# Mutating a minibinder against a Bradyrhizobium gamma-glutamylcyclotransferase family protein

The target is a gamma-glutamylcyclotransferase family protein from Bradyrhizobium.

Target sequence: MRSMMHRVFVYGTLKSGLFNHRLLGGCEFFGGAVTVPTYKMIETGFPVILPDPEGKPLAGEIYTVDDETLARLDQLEREGSSYDRELIDVTLALAAGERLPTKAFIYVGREDRFGKAFARGPLYETVNERGELDWKVGA

Starting minibinder: GYLELLDKLKEEAEKMNPFVQRDLDTLIDFGRVYRGPDGTLEEDDLEELLGDIDEIFRDHDRAINPNVRRYLRELRRFLERELRRERRRNRRR

A model of the two together, with the target as the first chain:
């Protein structure tokens, strides 16, 4: 049986400790990472991102998922309707400060779905100490 | 009112399975964001929100609880009235 394994970068509710993380149950945590592309973000109950050359990279987590899990994530994100799954460059943070370039899938909001929401704002602008967007659920 | 109904839906959404919750949260978020500062919703936004409600009934009919079903029906009725008003307004231009 051939099952493809995929790296998925998560920046929102799928992150460890957050409420959709259970959909990644049994999946291997590959590591913490930062995106090479830059984005703007809004928060409306869950984070949404759009590409933005004047934006910021995202801090997040990479998990290794099989085909069945990837299909479930596509369903959760309404891939092709609300979000598009895209393969992007990321920088994986390894132990002892080592960094490794790799690729991972990310779910990016569709402009035709979220453009009005971004135009209205306000943008989510909370960054970590490295200046990376780092979505945190409020209290 | 409209925002109160969205708030009630939000409370119920937190009790649902992840797929139902995601679709409800999307509807709620758009419902809050599309509403202009004067409380109006534009015609294409109303059509989109009604489509989201229809999608939830189509995909999750057996998974939503009675409160969610009732609130979605109330929201749909409100949005249908607003769509008729907005269509009349746009015809008069």
């Amino acid at each position: 049986m051939r099952s493809m394994m995929h790296r998925v970068f998560v920046y929102g509710t799928l992150k460890s400790g957050l409420f959709n993380h259970r959909l990644l149950g049994g999946c291997e945590f590959f590591g913490g990472a930062v995106t090479v592309p830059t984005y703007k973000m809004i928060e409306t109950g869950f984070p949404v991102i759009l590409p933005d050359p004047e934006g910021k990279p995202l801090a997040g987590e990479i998990y290794t998922v099989d085909d069945e899990t990837l299909a479930r994530l596509d369903q959760l994100e309404r891939e092709g309707s609300s979000y598009d799954r895209e393969l992007i460059d990321v920088t994986l943070a390894l132990a002892a400060g080592e960094r490794l370039p790799t690729k991972a899938f990310i779910y990016v909001g569709r402009e035709d779905r979220f453009g009005k929401a971004f135009a209205r704002g306000p943008l989510y602008e909370t960054v970590n100490e490295r200046g990376e967007l780092d979505w945190k659920v409020g209290a | 009112g409209y925002l109160e109904l969205l708030d009630k839906l939000k409370e119920e959404a937190e009790k649902m399975n992840p797929f139902v919750q995601r679709d409800l949260d999307t509807l709620i978020d758009f419902g809050r964001v599309y509403r202009g500062p004067d409380g109006t919703l534009e015609e294409d936004d109303l059509e989109e929100l009604l489509g989201d409600i229809d999608e939830i009934f189509r995909d999750h009919d057996r998974a939503i609880n009675p409160n969610v079903r009732r609130y979605l029906r109330e929201l749909r009725r409100f949005l249908e009235r607003e769509l008729r008003r907005e269509r009349r307004r746009n015809r008069r231009r």

Every structure and binding effect described here was predicted by computation, and none was measured.

Trial 1. D59W replaced Asp59, in the binder's third helix, which formed a salt bridge with Arg78 in a target loop. Predicted binding was weaker, and the starting design remained the baseline. The variant could not be placed reliably on the target, but losing a negative partner for the arginine is a plausible cause.

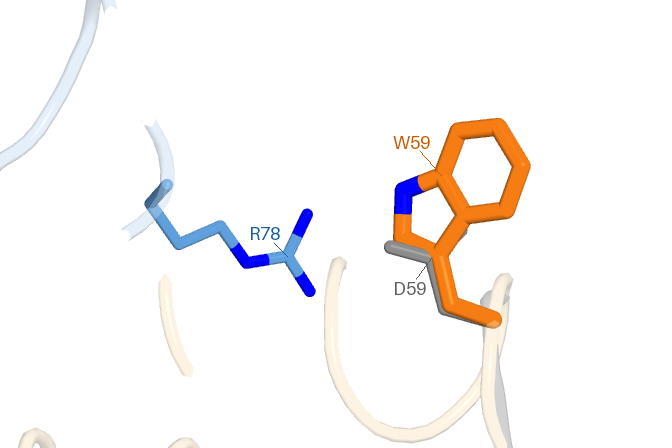
D59W overlaid on the earlier design's pose near target Arg78, with the old side chain gray, the new one orange and the target blue, as in all close-ups. The close-ups each come from a single predicted structure, whose polar contacts are dashed; some don't hold up in repeat predictions, and the text doesn't count them.

Trial 2. F19Q changed Phe19 in the binder's second helix, where the ring lay against the target's Leu23, Gln75 and Leu76. The predicted effect was negative. No dependable binding mode emerged; a polar amide is probably a poor substitute for a ring covering two leucines.

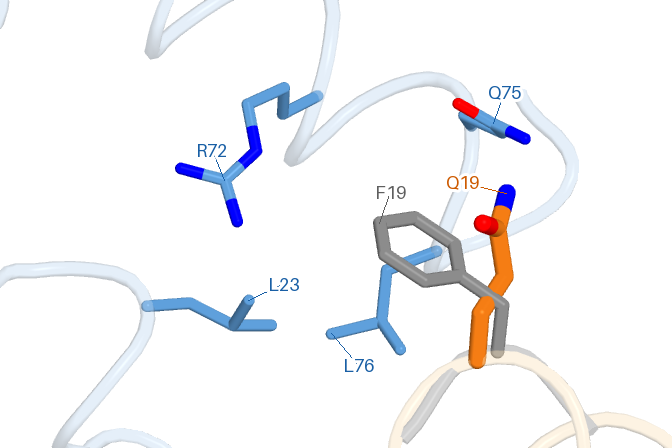
F19Q overlaid on the earlier design's pose, with target Leu23, Arg72, Gln75 and Leu76.

Trial 3. F30K altered Phe30, farther along the second helix, which rested on the target's Arg113 and Phe114. Predicted binding weakened, and the complex was too uncertain to read contacts from. Lysine would bring a positive charge to an arginine and an aromatic ring, likely an unwelcome exchange for a nonpolar group.

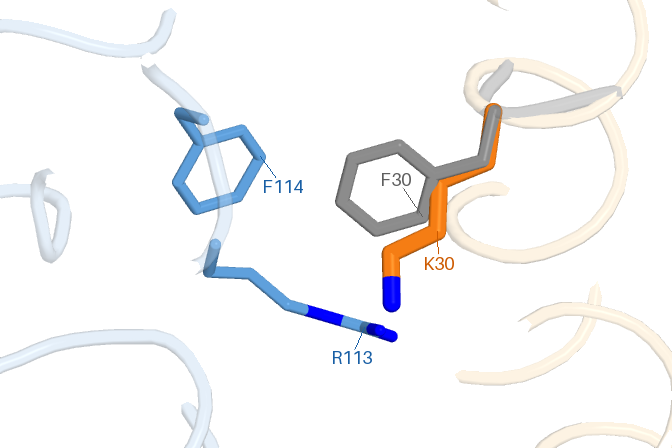
F30K overlaid on the earlier design's pose, with target Arg113 and Phe114.

Trial 4. F30L replaced the same phenylalanine, lying against the target's Arg113 and Phe114, with leucine. The predicted effect was strongly positive, and this variant became the baseline. Leu30 kept both contacts, while the binder's Asp44 lost its salt bridge to target Lys116. The contacts alone do not explain the gain, though a smaller, still hydrophobic side chain may let the helix seat more comfortably.

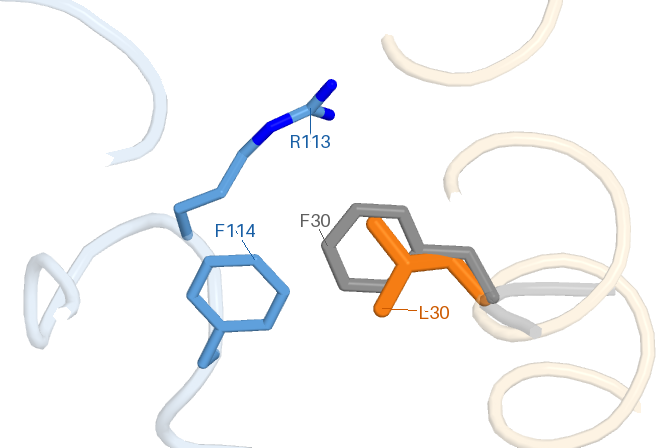
F30L beside target Arg113 and Phe114.

Trial 5. E48G removed the side chain of Glu48, a third-helix residue salt-bridged to the target's Arg113. Predicted binding was much weaker. Gly48 made no consistent contact, and the binder's Pro18 came away from target Leu23. The mutation probably cost twice, since glycine both gives up the charge pair and tends to destabilize a helix.

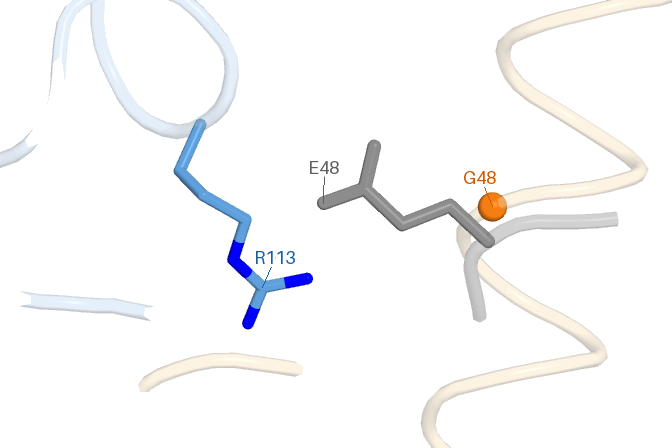
E48G beside target Arg113.

Trial 6. T26D changed Thr26 of the second helix, which only grazed the target's Phe46 and Arg113. The predicted effect was strongly negative, and the variant had no well-defined placement. Such light contacts say little about why. A carboxylate here may be partly buried beside the aromatic ring, paying to shed water without reaching a good charge partner.

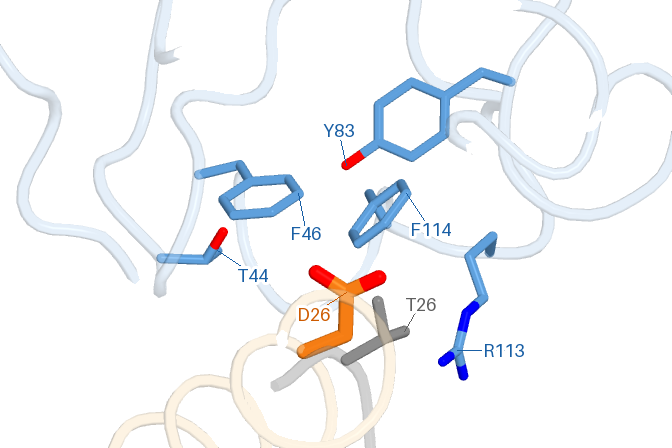
T26D among target Thr44, Phe46, Tyr83, Arg113 and Phe114.

Trial 7. D23N neutralized the binder's Asp23, which made a salt bridge from the second helix to the target's Arg78. Binding was predicted to be far weaker. Asn23 still touched and hydrogen-bonded to the arginine, but the binder's Asp59 lost its bridge to it and Glu55 lost contact with it. Binder Phe19 also left target Arg72, while binder Glu48 gained packing against target Arg113. Asparagine has nearly the shape of aspartate, so the charge itself seems to hold Arg78 in place for its other partners.

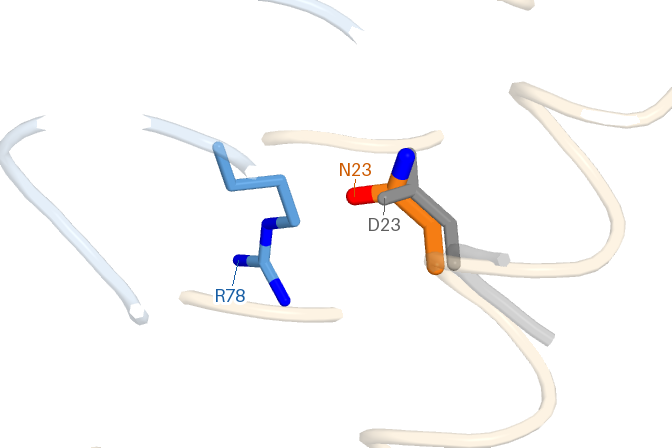
D23N beside target Arg78.

Trial 8. E48L put leucine in place of the binder's Glu48, the salt-bridge partner of target Arg113. Predicted binding was weaker. Leu48 merely brushed the target's Asp112 and Arg113, binder Arg58 came close to the like-charged target Arg78, and binder Pro18 again lost target Leu23. Leucine suits a helix, which may explain why it cost less than glycine, but neither replaced the acid.

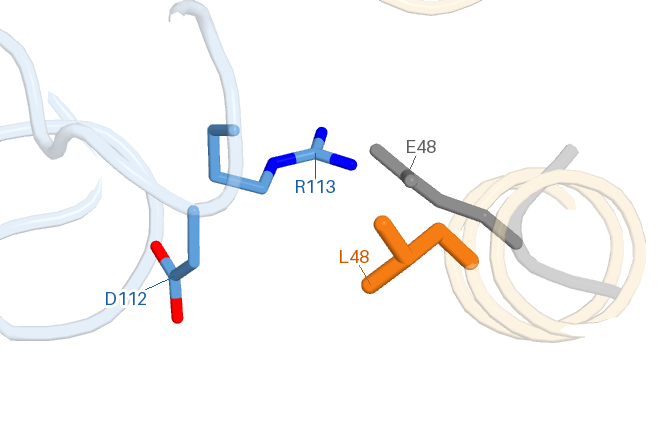
E48L beside target Asp112 and Arg113.

Trial 9. D59K reversed the charge of the binder's Asp59, which paired with target Arg78. The predicted effect was large and negative, with no trustworthy model of the complex. Tryptophan and lysine both remove the carboxylate, and lysine would presumably repel the arginine as well.

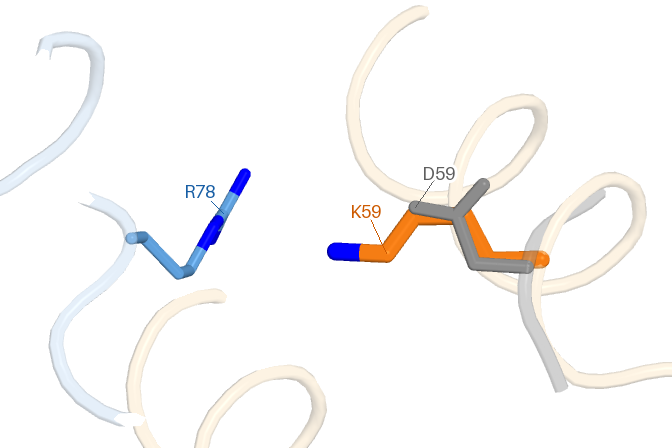
D59K beside target Arg78.

Trial 10. D29Y replaced Asp29 in the second helix, which touched the target's Thr44 and hydrogen-bonded to the backbone of Gly45. Predicted binding was stronger, and the new baseline carried D29Y/F30L. Tyr29 lay across the target's Ile42, Thr44 and Ala117, reaching from a strand to a helix. Covering this largely nonpolar patch apparently outweighed losing the hydrogen bond and the contact between binder Pro18 and target Leu23.

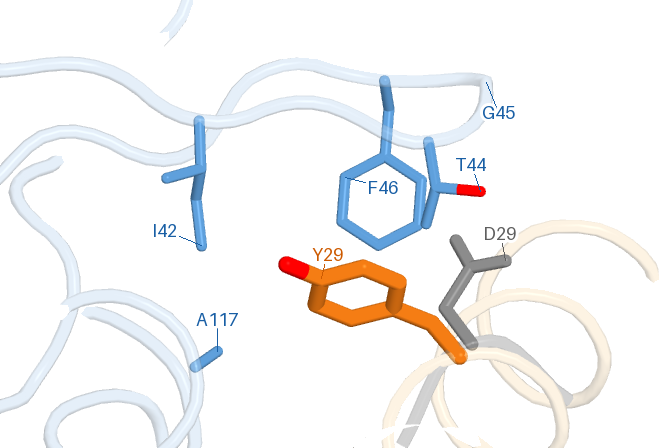
D29Y among target Ile42, Thr44, Gly45, Phe46 and Ala117.

Trial 11. D52E added one methylene to Asp52, a third-helix residue bridged to the target's Arg113. Predicted binding became much weaker. The salt bridge survived, but contacts shifted across the interface: the binder's Phe19 lost target Leu23, its Arg22 lost a hydrogen bond to Thr13, and its Leu30 lost Arg113. Binder Pro18, Tyr29 and Val33 picked up target Asn20, Glu43 and Arg120, respectively. The longer acid may have kept its partner only by nudging the whole binder out of its preferred position.

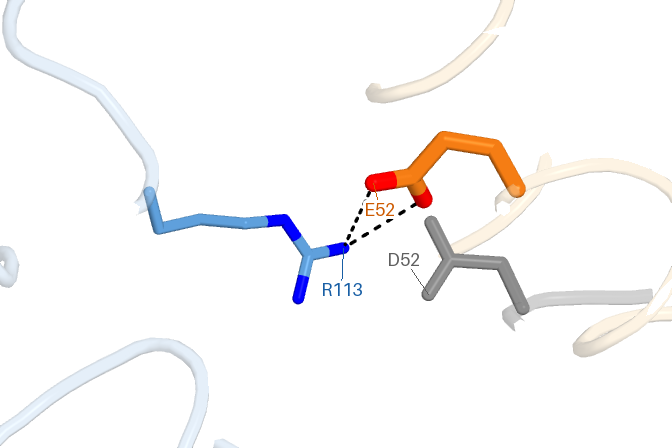
D52E beside target Arg113.

Trial 12. R35Y changed Arg35, in the loop after the binder's second helix, whose backbone hydrogen-bonded to the target's Arg120. Predicted binding was essentially unchanged, and the baseline stayed as it was. Tyr35 had no persistent contact with the target, suggesting that this peripheral bond contributed little.

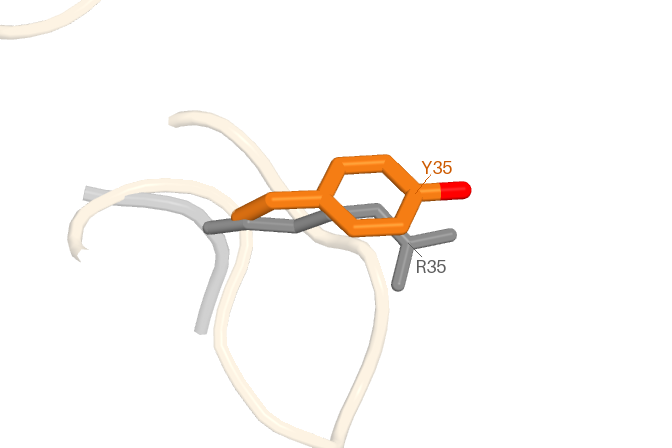
R35Y, with no target residue close enough to be drawn.

Trial 13. L5I swapped Leu5 in the binder's first helix, which had no regular contact with the target, for its isomer. The predicted effect was neutral, and the mutation was not kept. Ile5 also stayed off the interface, and so conservative a change probably left the fold undisturbed.

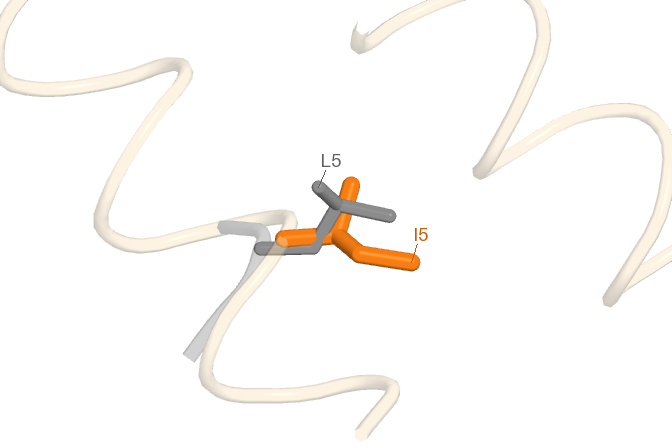
L5I, with no target residue close enough to be drawn.

Trial 14. Q21R replaced Gln21 of the second helix, which leaned on the target's own Phe19. Predicted binding stayed about the same, so the baseline kept glutamine. Arg21 made the same contact. Either side chain can probably lay its aliphatic portion against the ring and leave its polar tip in solvent.

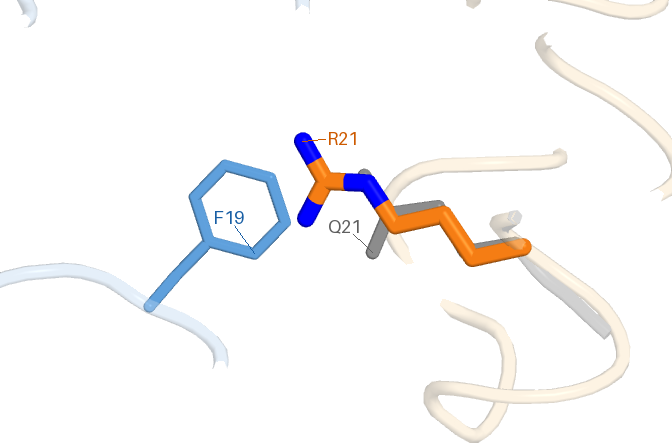
Q21R beside target Phe19.

Trial 15. R22E reversed the charge of the binder's Arg22, which touched the target's Phe46 and Leu76, hydrogen-bonded to Thr13 and formed a salt bridge with Glu77. The predicted effect was negative. Glu22 retained only the packing against Leu76 and now sat near the like-charged Glu77. This site appears to need both the reach and the positive charge of arginine.

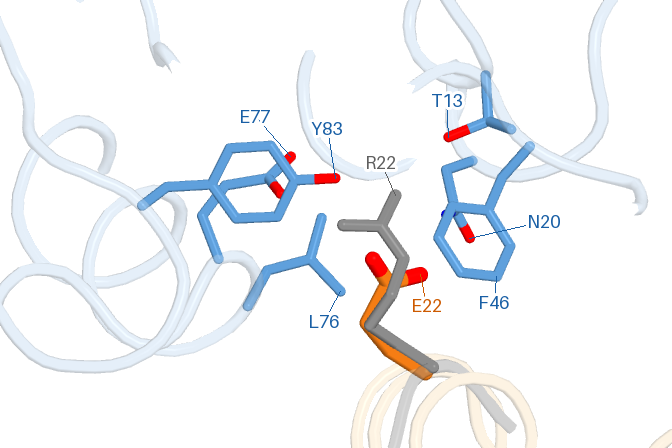
R22E among target Thr13, Asn20, Phe46, Leu76, Glu77 and Tyr83.

Trial 16. D25F put an aromatic ring at the binder's Asp25, a second-helix residue resting against target Phe46. Predicted binding was weaker. Phe25 touched the same ring and gained no other partner, so the contacts leave the loss unexplained. The larger side chain may have remained mostly exposed.

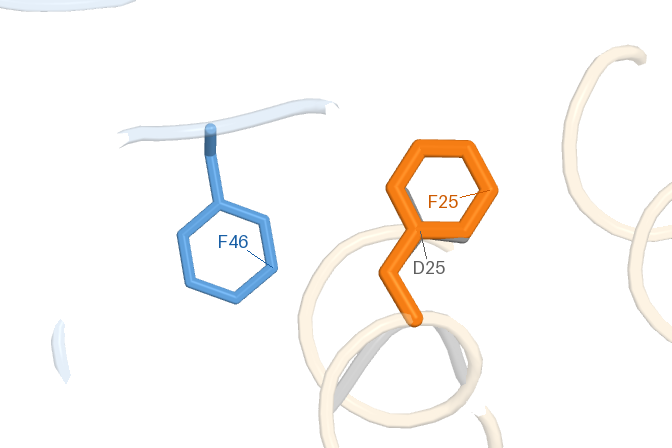
D25F beside target Phe46.

Trial 17. L30V shortened the binder's Leu30, which sat against the target's Arg113 and Phe114. The result was weaker predicted binding. Val30 no longer reached Phe114 and made only glancing contact with Arg113, and binder Asp45 lost its packing against target Lys116. With phenylalanine and lysine also behind leucine, the site seems to prefer a nonpolar side chain of intermediate size.

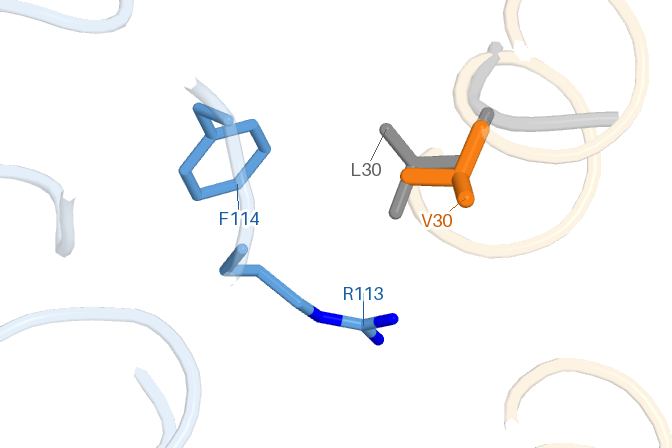
L30V beside target Arg113 and Phe114.

The best design was the baseline from trial 10, D29Y/F30L. Its predicted binding was much stronger than that of the starting design, and its interface was modelled with confidence.

Final minibinder: GYLELLDKLKEEAEKMNPFVQRDLDTLIYLGRVYRGPDGTLEEDDLEELLGDIDEIFRDHDRAINPNVRRYLRELRRFLERELRRERRRNRRR

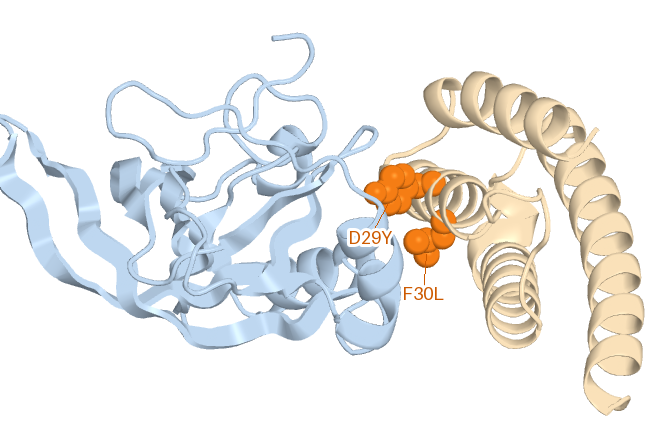
The whole final complex, with the target pale blue, the binder pale orange and the side chains that differ from the start as orange spheres.

For this target, the predictions favor a second helix that supplies fitted nonpolar contacts. On the binder, that means Phe19 over the target's Leu23 and Leu76, Tyr29 across Ile42, Thr44 and Ala117, and Leu30 against Arg113 and Phe114. They also favor matched charges: binder Arg22 for target Glu77, Asp23 and Asp59 for Arg78, and Glu48 and Asp52 for Arg113. Binder positions 5, 21 and 35 each tolerated the one substitution tried, without a predicted gain.

The predictions argue against neutralizing or reversing those charges, and even against lengthening the acid at binder position 52. They also disfavor glutamine at 19, phenylalanine at 25, aspartate at 26, and a side chain at 30 that is positively charged, bulkier than leucine or too short to reach the target's Phe114.